# Single-residue swaps in a minibinder against a HIT domain-containing protein

Target, HIT domain-containing protein: MIYENLLIKVEVEPSEIPWVKVFAKRKVKEFSDCTLEEKAEIFRVIDIIEKAMLSYFNADKINIASFGNILPQVHWHIMARFESDSYFPGPMWGKKQREPQLDLPDFDVFFTQLAKQL

Starting minibinder: SNFDAEVLTAIARDVFAAKGMTLLRAKPITKGGRQYILLALRDKQGRLRIYELDMRTANLKRIL

This is the structural model for those sequences.
């Protein structure tokens, strides 16, 4: 956990790529069950995370997605994707395409700095 | 700008209820020109807990 308030929490997903999850703190099943305030806070934080990832990692693309088939509580994935990551252009849970060639700056430094920006 | 106090109170009730805590009272206060909500809760053992909820950031601080 790198950030939380009453409305949301932000967690790191361990991976070869920079990847965070933004959760609604309430146990809400669908995004439309969130209040306007919860939606606004989720997207405020997503915007900060995307900009920080682009600046620090120089990612080829940021992926932003919400699922919930396994954990049916609103959460959004923010992933920094690279043409040289293991799965590009497929999803991180799909078929491995290559051995990754990622020479990335320190993740712990990034997440510590990111937490201060939220 | 501040979150709406009524909305924050409703969300707090749900969040703490999921932890087995009952919201007893929510009181708006002003401290140093900033607006907060004091949340009084009863824990599972019936003990009083008090939090200060910042209306700008939705941050919680336990004060009792």
């Amino acid at each position: 956990m790198i950030y939380e308030n009453l409305l949301i929490k932000v967690e790191v997903e361990p991976s070869e790529i920079p990847w965070v999850k933004v959760f609604a703190k309430r146990k809400v099943k669908e995004f439309s069950d969130c209040t306007l305030e919860e939606k606004a806070e989720i997207f405020r934080v997503i915007d900060i995370i995307e900009k920080a990832m682009l600046s620090y990692f120089n990612a080829d693309k940021i992926n932003i997605a919400s699922f919930g088939n396994i954990l049916p509580q609103v959460h959004w994935h923010i992933m920094a994707r690279f043409e040289s990551d293991s799965y590009f252009p497929g999803p991180m849970w799909g078929k491995k395409q290559r051995e990754p060639q990622l020479d990335l700056p320190d993740f712990d430094v990034f997440f510590t700095q990111l937490a201060k920006q939220l | 700008s501040n979150f709406d106090a009524e909305v924050l109170t409703a969300i707090a009730r749900d969040v703490f209820a999921a932890k087995g805590m009952t919201l007893l009272r929510a009181k708006p206060i002003t401290k140093g020109g900033r607006q907060y909500i004091l949340l009084a809760l009863r824990d599972k053992q019936g003990r009083l807990r008090i939090y200060e909820l910042d209306m700008r950031t939705a941050n919680l601080k336990r004060i009792l």

All structures and binding outcomes described here were computed predictions, and none was measured experimentally.

## A12->I

With A12->I in the binder, affinity for the target was predicted to fall sharply. In the starting sequence, which served as the first working design, A12 of helix 1 lay against target L6. The isoleucine mutant could not be placed on the target with confidence, suggesting that a larger, branched side chain did not fit beside that leucine.

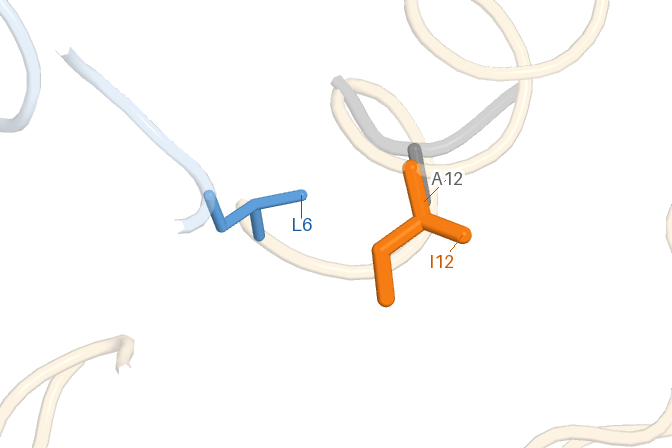
A12->I beside target L6, with the old side chain in gray, the new one in orange and the target residue in blue. Dashes in these pictures mark polar contacts in a single prediction; some don't hold up in repeat predictions, and the text doesn't count them.

## A12->Y

For this binder, A12->Y was predicted to hinder binding severely. An aromatic ring replaced the methyl group that had touched target L6, and no reliable complex emerged. As with isoleucine, crowding was the likely cause, and alanine was kept.

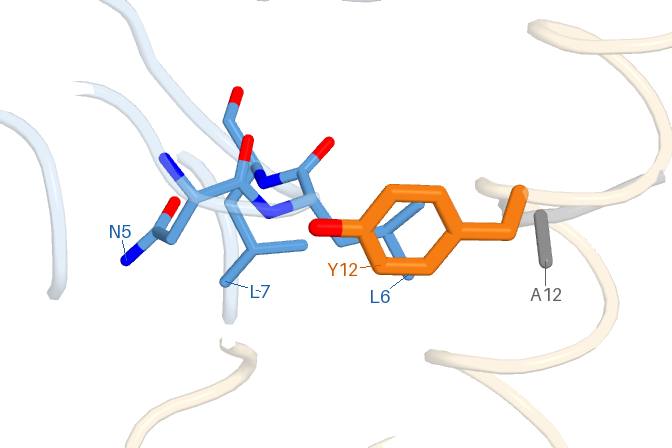
A12->Y laid onto the earlier design's pose, with target N5, L6 and L7.

## A58->R

Following A58->R, the modelled complex showed greatly impaired binding. Binder A58, in strand 4, had rested against target N5 and L7 while forming a backbone-to-backbone hydrogen bond with L6. The mutant had no dependable binding mode, perhaps because a long, charged side chain could not be accommodated where the two backbones met.

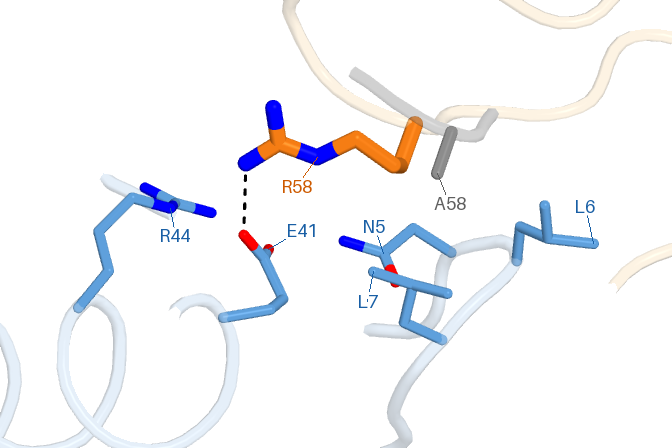
A58->R with target N5, L6, L7, E41 and R44.

## D14->Y

The D14->Y mutant was predicted to bind worse than the working design. In helix 1, D14 both packed against target R26 and formed a salt bridge with it. Tyrosine preserved the packing but, being neutral, lost the ion pair, which probably accounted for the decline.

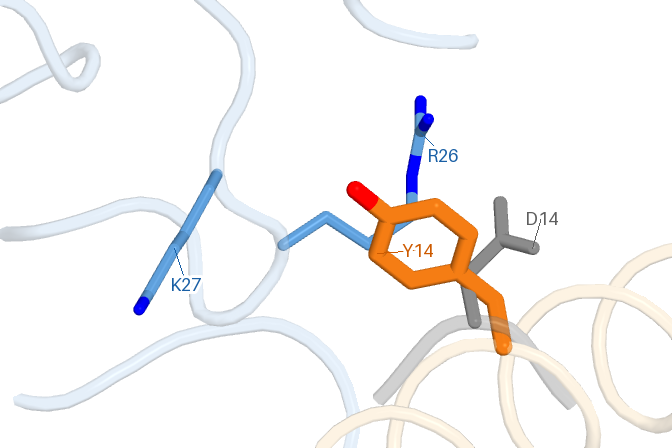
D14->Y beside target R26 and K27.

## L53->W

Modelling suggested that, upon L53->W, the binder lost much of its affinity. L53 had reached from strand 3 to target L6, the same leucine touched by binder A12. Tryptophan gave no trustworthy pose, so hydrophobicity alone seemed insufficient, and its broad ring may have been too large for the space.

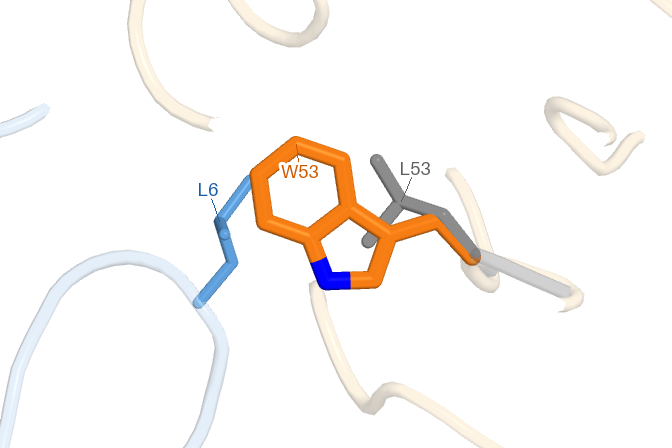
L53->W superimposed on the earlier design's pose, with target L6.

## I11->L

When I11->L was made, the binder was predicted to bind far worse. I11, in helix 1, had contacted target L6, L7, R26 and E38, whereas the leucine mutant could not be positioned reliably. Because the two side chains are isomers, the result pointed to a need for the particular shape of isoleucine, which branches next to the backbone.

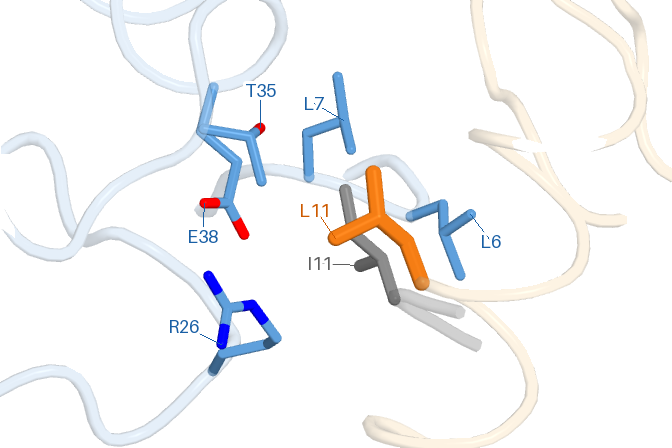
I11->L among target L6, L7, R26, T35 and E38.

## I11->M

With the binder carrying I11->M, its affinity was expected to drop steeply. The fit of isoleucine among target L6, L7, R26 and E38 gave way to an uncertain pose. Methionine is also nonpolar, but its flexible, unbranched chain probably filled this site less well, and I11 stayed.

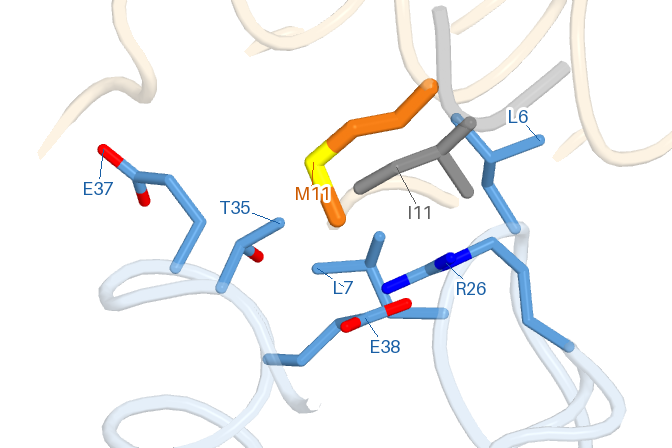
I11->M among target L6, L7, R26, T35, E37 and E38.

## K31->H

For this binder, K31->H was roughly neutral for predicted binding. Neither lysine nor histidine at this strand 1 position made a persistent contact with the target, consistent with a site outside the interface. The starting sequence remained the working design.

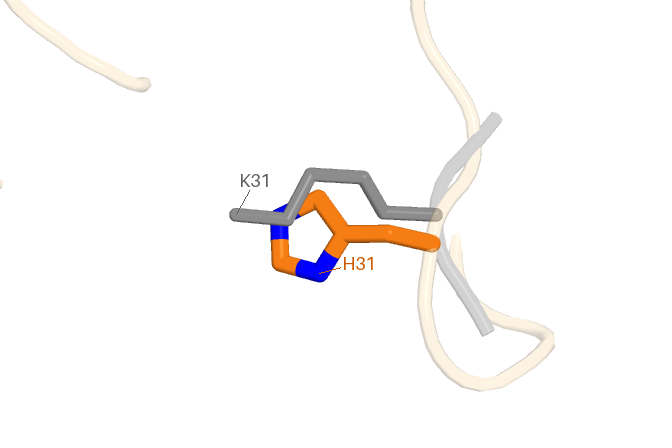
K31->H, with no target residue near enough to be drawn.

## L53->K

Following L53->K, the complex showed severely impaired binding in the prediction. Leucine had given target L6 a nonpolar partner on strand 3, and with lysine no convincing complex formed. Burying a charge against L6 was probably costly. Together with the tryptophan mutant, this suggested that both size and polarity mattered here.

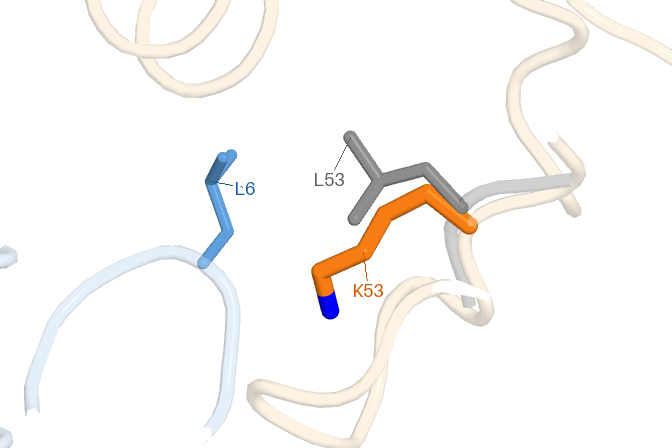
L53->K laid onto the earlier design's pose, with target L6.

## A18->D

The A18->D mutant was predicted to bind the target better. A18, in helix 1, had made no lasting contact, whereas aspartate reached target K27 and packed against it. The added contact may have explained the gain; the charges were also complementary, although no salt bridge was seen. This mutant became the working design.

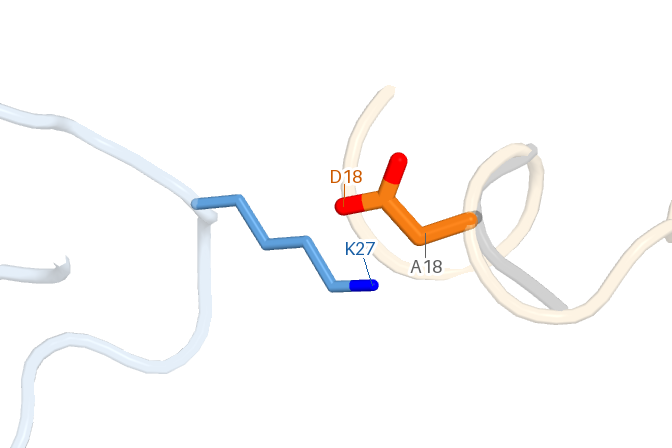
A18->D beside target K27.

## N59->R

Modelling suggested that, upon N59->R, the binder gained affinity. N59, in strand 4, already formed a hydrogen bond with target Y3. Arginine also bonded to Y3, lay against it and added a hydrogen bond to the backbone of target L118. Its longer reach apparently outweighed the loss of contact between binder A58 and target L7. The working design now carried A18->D/N59->R.

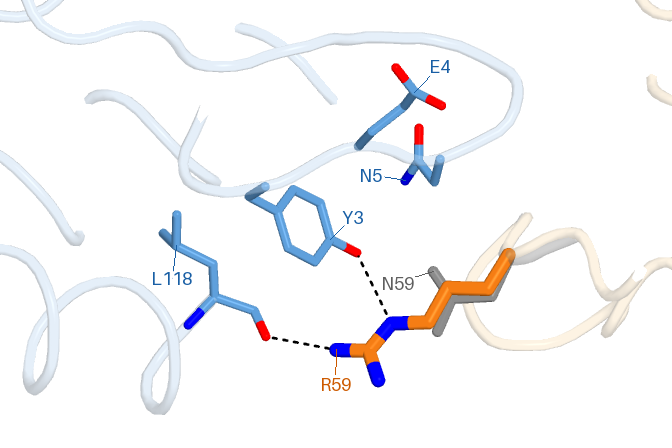
N59->R with target Y3, E4, N5 and L118.

## A58->V

When A58->V was made, the binder was expected to bind worse. Valine kept the contact with target N5 and the backbone bond to L6, and also touched L7, while binder L8 gained contact with target L6. However, the backbone of binder T57 lost its hydrogen bond to N5, binder R59 no longer packed against target Y3, and binder K19 came near the like-charged target K25. The extra bulk may have shifted the binder, and the swap was not kept.

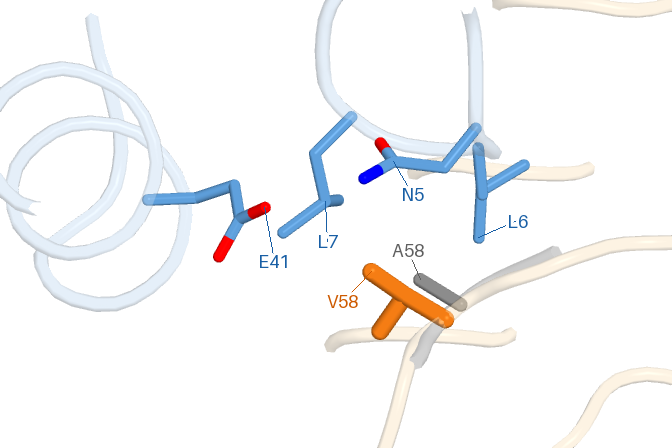
A58->V with target N5, L6, L7 and E41.

## A12->Y in the A18->D/N59->R background

With A12->Y added to the working design, computed affinity fell sharply. The close contact of alanine with target L6 again gave way to an unreliable pose. The new contacts at binder positions 18 and 59 evidently could not compensate for a bulky residue here.

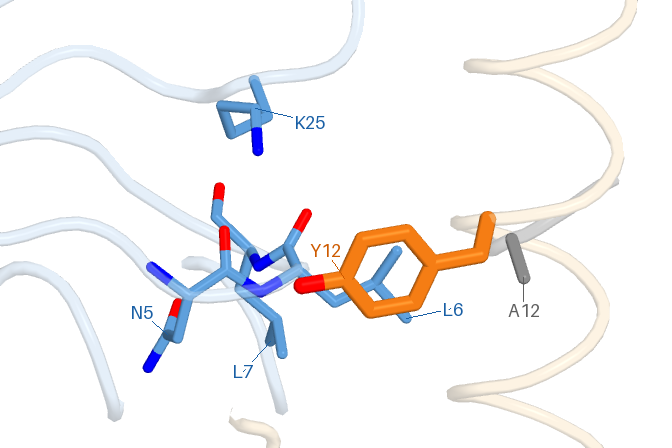
A12->Y overlaid on the earlier design's pose, with target N5, L6, L7 and K25.

## D14->E

For this binder, D14->E helped predicted binding. Glutamate maintained both the packing and the salt bridge with target R26, while binder L8 and A58 regained contact with target L6 and L7, respectively. The additional methylene may have let the ion pair form with the binder seated more comfortably. The working design became D14->E/A18->D/N59->R.

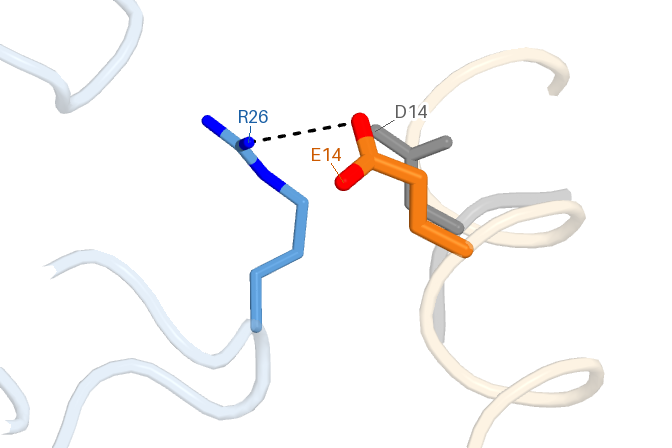
D14->E beside target R26.

## I11->Q

Following I11->Q, the modelled complex showed much weaker binding. Glutamine still touched target L6, L7, R26 and E38, and even added hydrogen bonds to E38 and the L6 backbone. Elsewhere, binder F3, L8 and V15 lost their contacts with target E37, L6 and R26, respectively. The new bonds probably did not repay the cost of burying a polar amide and loosening the surrounding packing.

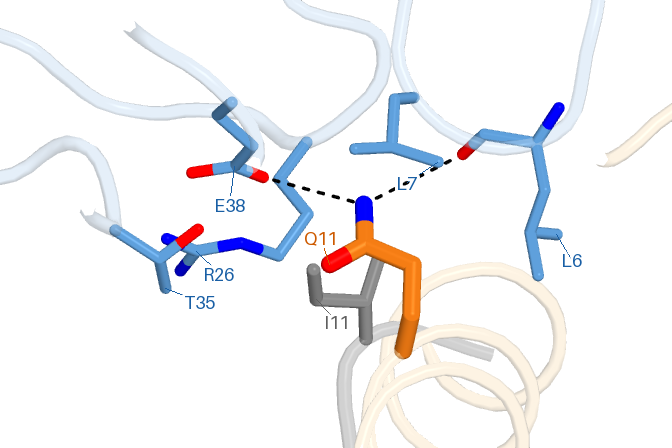
I11->Q among target L6, L7, R26, T35 and E38.

## A58->V in the D14->E/A18->D/N59->R background

The A58->V mutant was again predicted to bind worse than the working design. Valine made the same contacts as alanine with target N5, L6 and L7, but binder F3 parted from L7 and the T57 backbone lost its bond to N5. That bond disappeared in both valine mutants, making it a plausible shared cause.

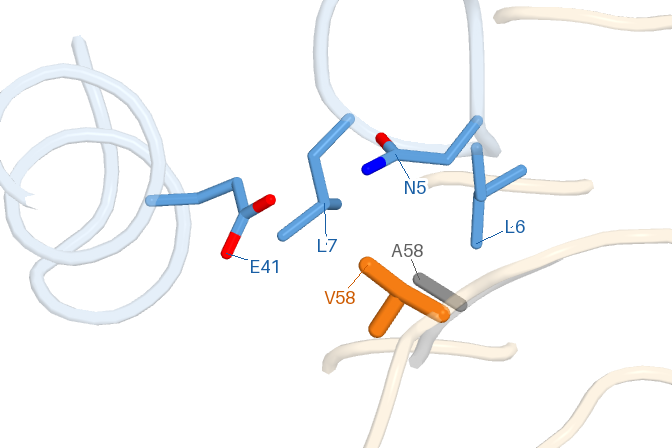
A58->V beside target N5, L6, L7 and E41.

## D18->M

Modelling suggested that, upon D18->M, the binder retained about the same affinity. Methionine lay against target K27, as aspartate had, and also reached R26. A negative charge therefore seemed dispensable at this helix 1 position, where being long enough to touch the target may have mattered more. The working design kept D18.

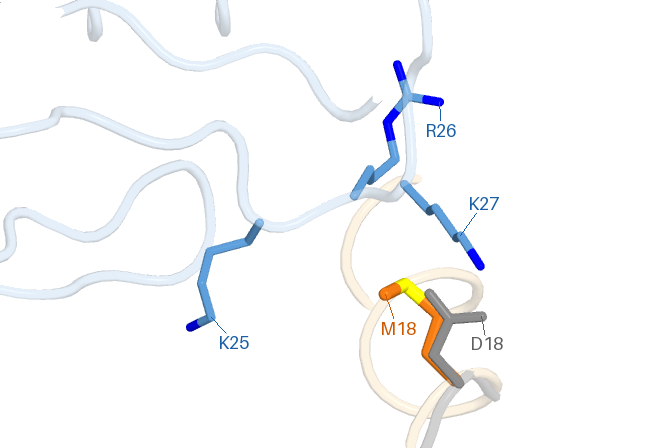
D18->M with target K25, R26 and K27.

## A12->Y in the D14->E/A18->D/N59->R background

When A12->Y was made in this background, predicted binding was far worse. Alanine had still been touching target L6, and tyrosine once more left the complex poorly defined. Its failure in each background suggested a local steric limit.

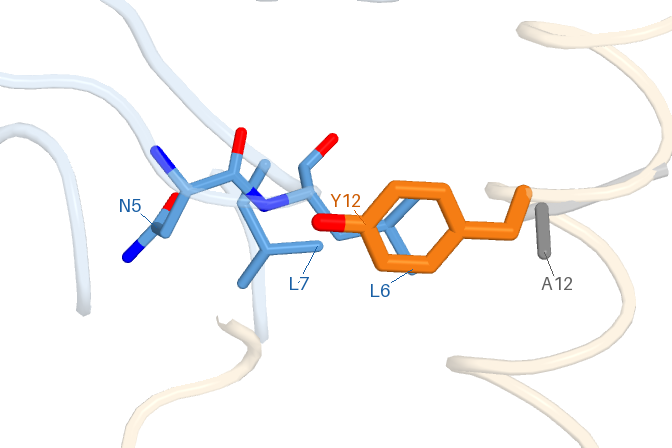
A12->Y superimposed on the earlier design's pose, with target N5, L6 and L7.

## A12->W

With the binder carrying A12->W, affinity was predicted to fall steeply. No credible pose was found once an indole replaced the methyl group next to target L6. This agreed with the isoleucine and tyrosine mutants in suggesting very little spare room, and A12 was retained.

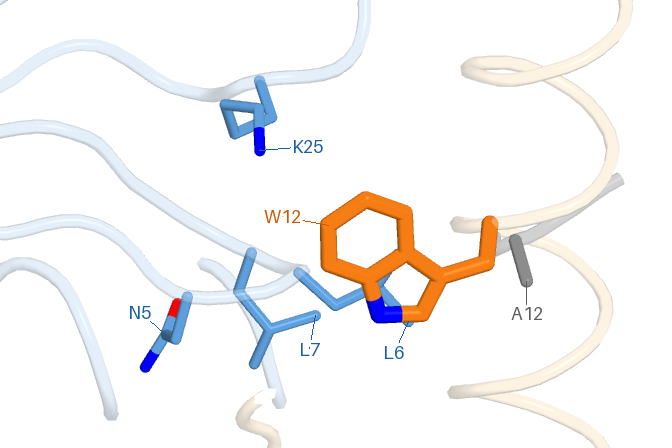
A12->W laid onto the earlier design's pose, with target N5, L6, L7 and K25.

## The resulting design, D14->E/A18->D/N59->R

The best design overall carried D14->E/A18->D/N59->R. Its interface was modelled with confidence, and it was predicted to bind far better than the starting minibinder.

Final sequence: SNFDAEVLTAIAREVFADKGMTLLRAKPITKGGRQYILLALRDKQGRLRIYELDMRTARLKRIL

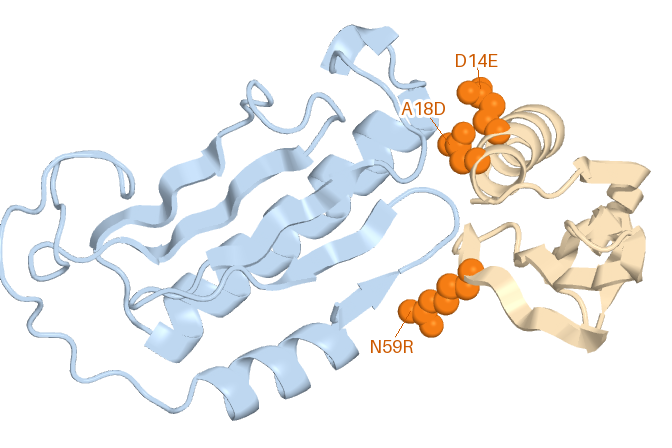
The whole final complex, with the target in pale blue, the binder in pale orange and the side chains that differ from the start as orange spheres.

## What the predictions favored for this target

The predictions favored a close-fitting, nonpolar surface around target L6, built from binder L8, I11, A12 and V15 in helix 1 and L53 and L60 in the strands. Beside it, binder F3 contacted target L7 and E37, and V7 contacted E37. Of these positions, only 11, 12 and 53 were varied, and they preferred isoleucine, alanine and leucine, respectively. Alanine was also preferred at binder position 58, where the backbones of T57 and A58 formed hydrogen bonds with target N5 and L6.

The predicted gains came from the edges of this patch. Binder position 14 favored an acid paired with target R26, glutamate more than aspartate. Position 18 favored a side chain able to reach target K27, with aspartate and methionine about equal. Position 59 favored arginine, which engaged both target Y3 and the L118 backbone.

The swaps to avoid, according to the models, were those that added bulk at binder positions 12 or 58, altered the shape or polarity of I11, put a large ring or a positive charge at 53, or removed the salt bridge at 14.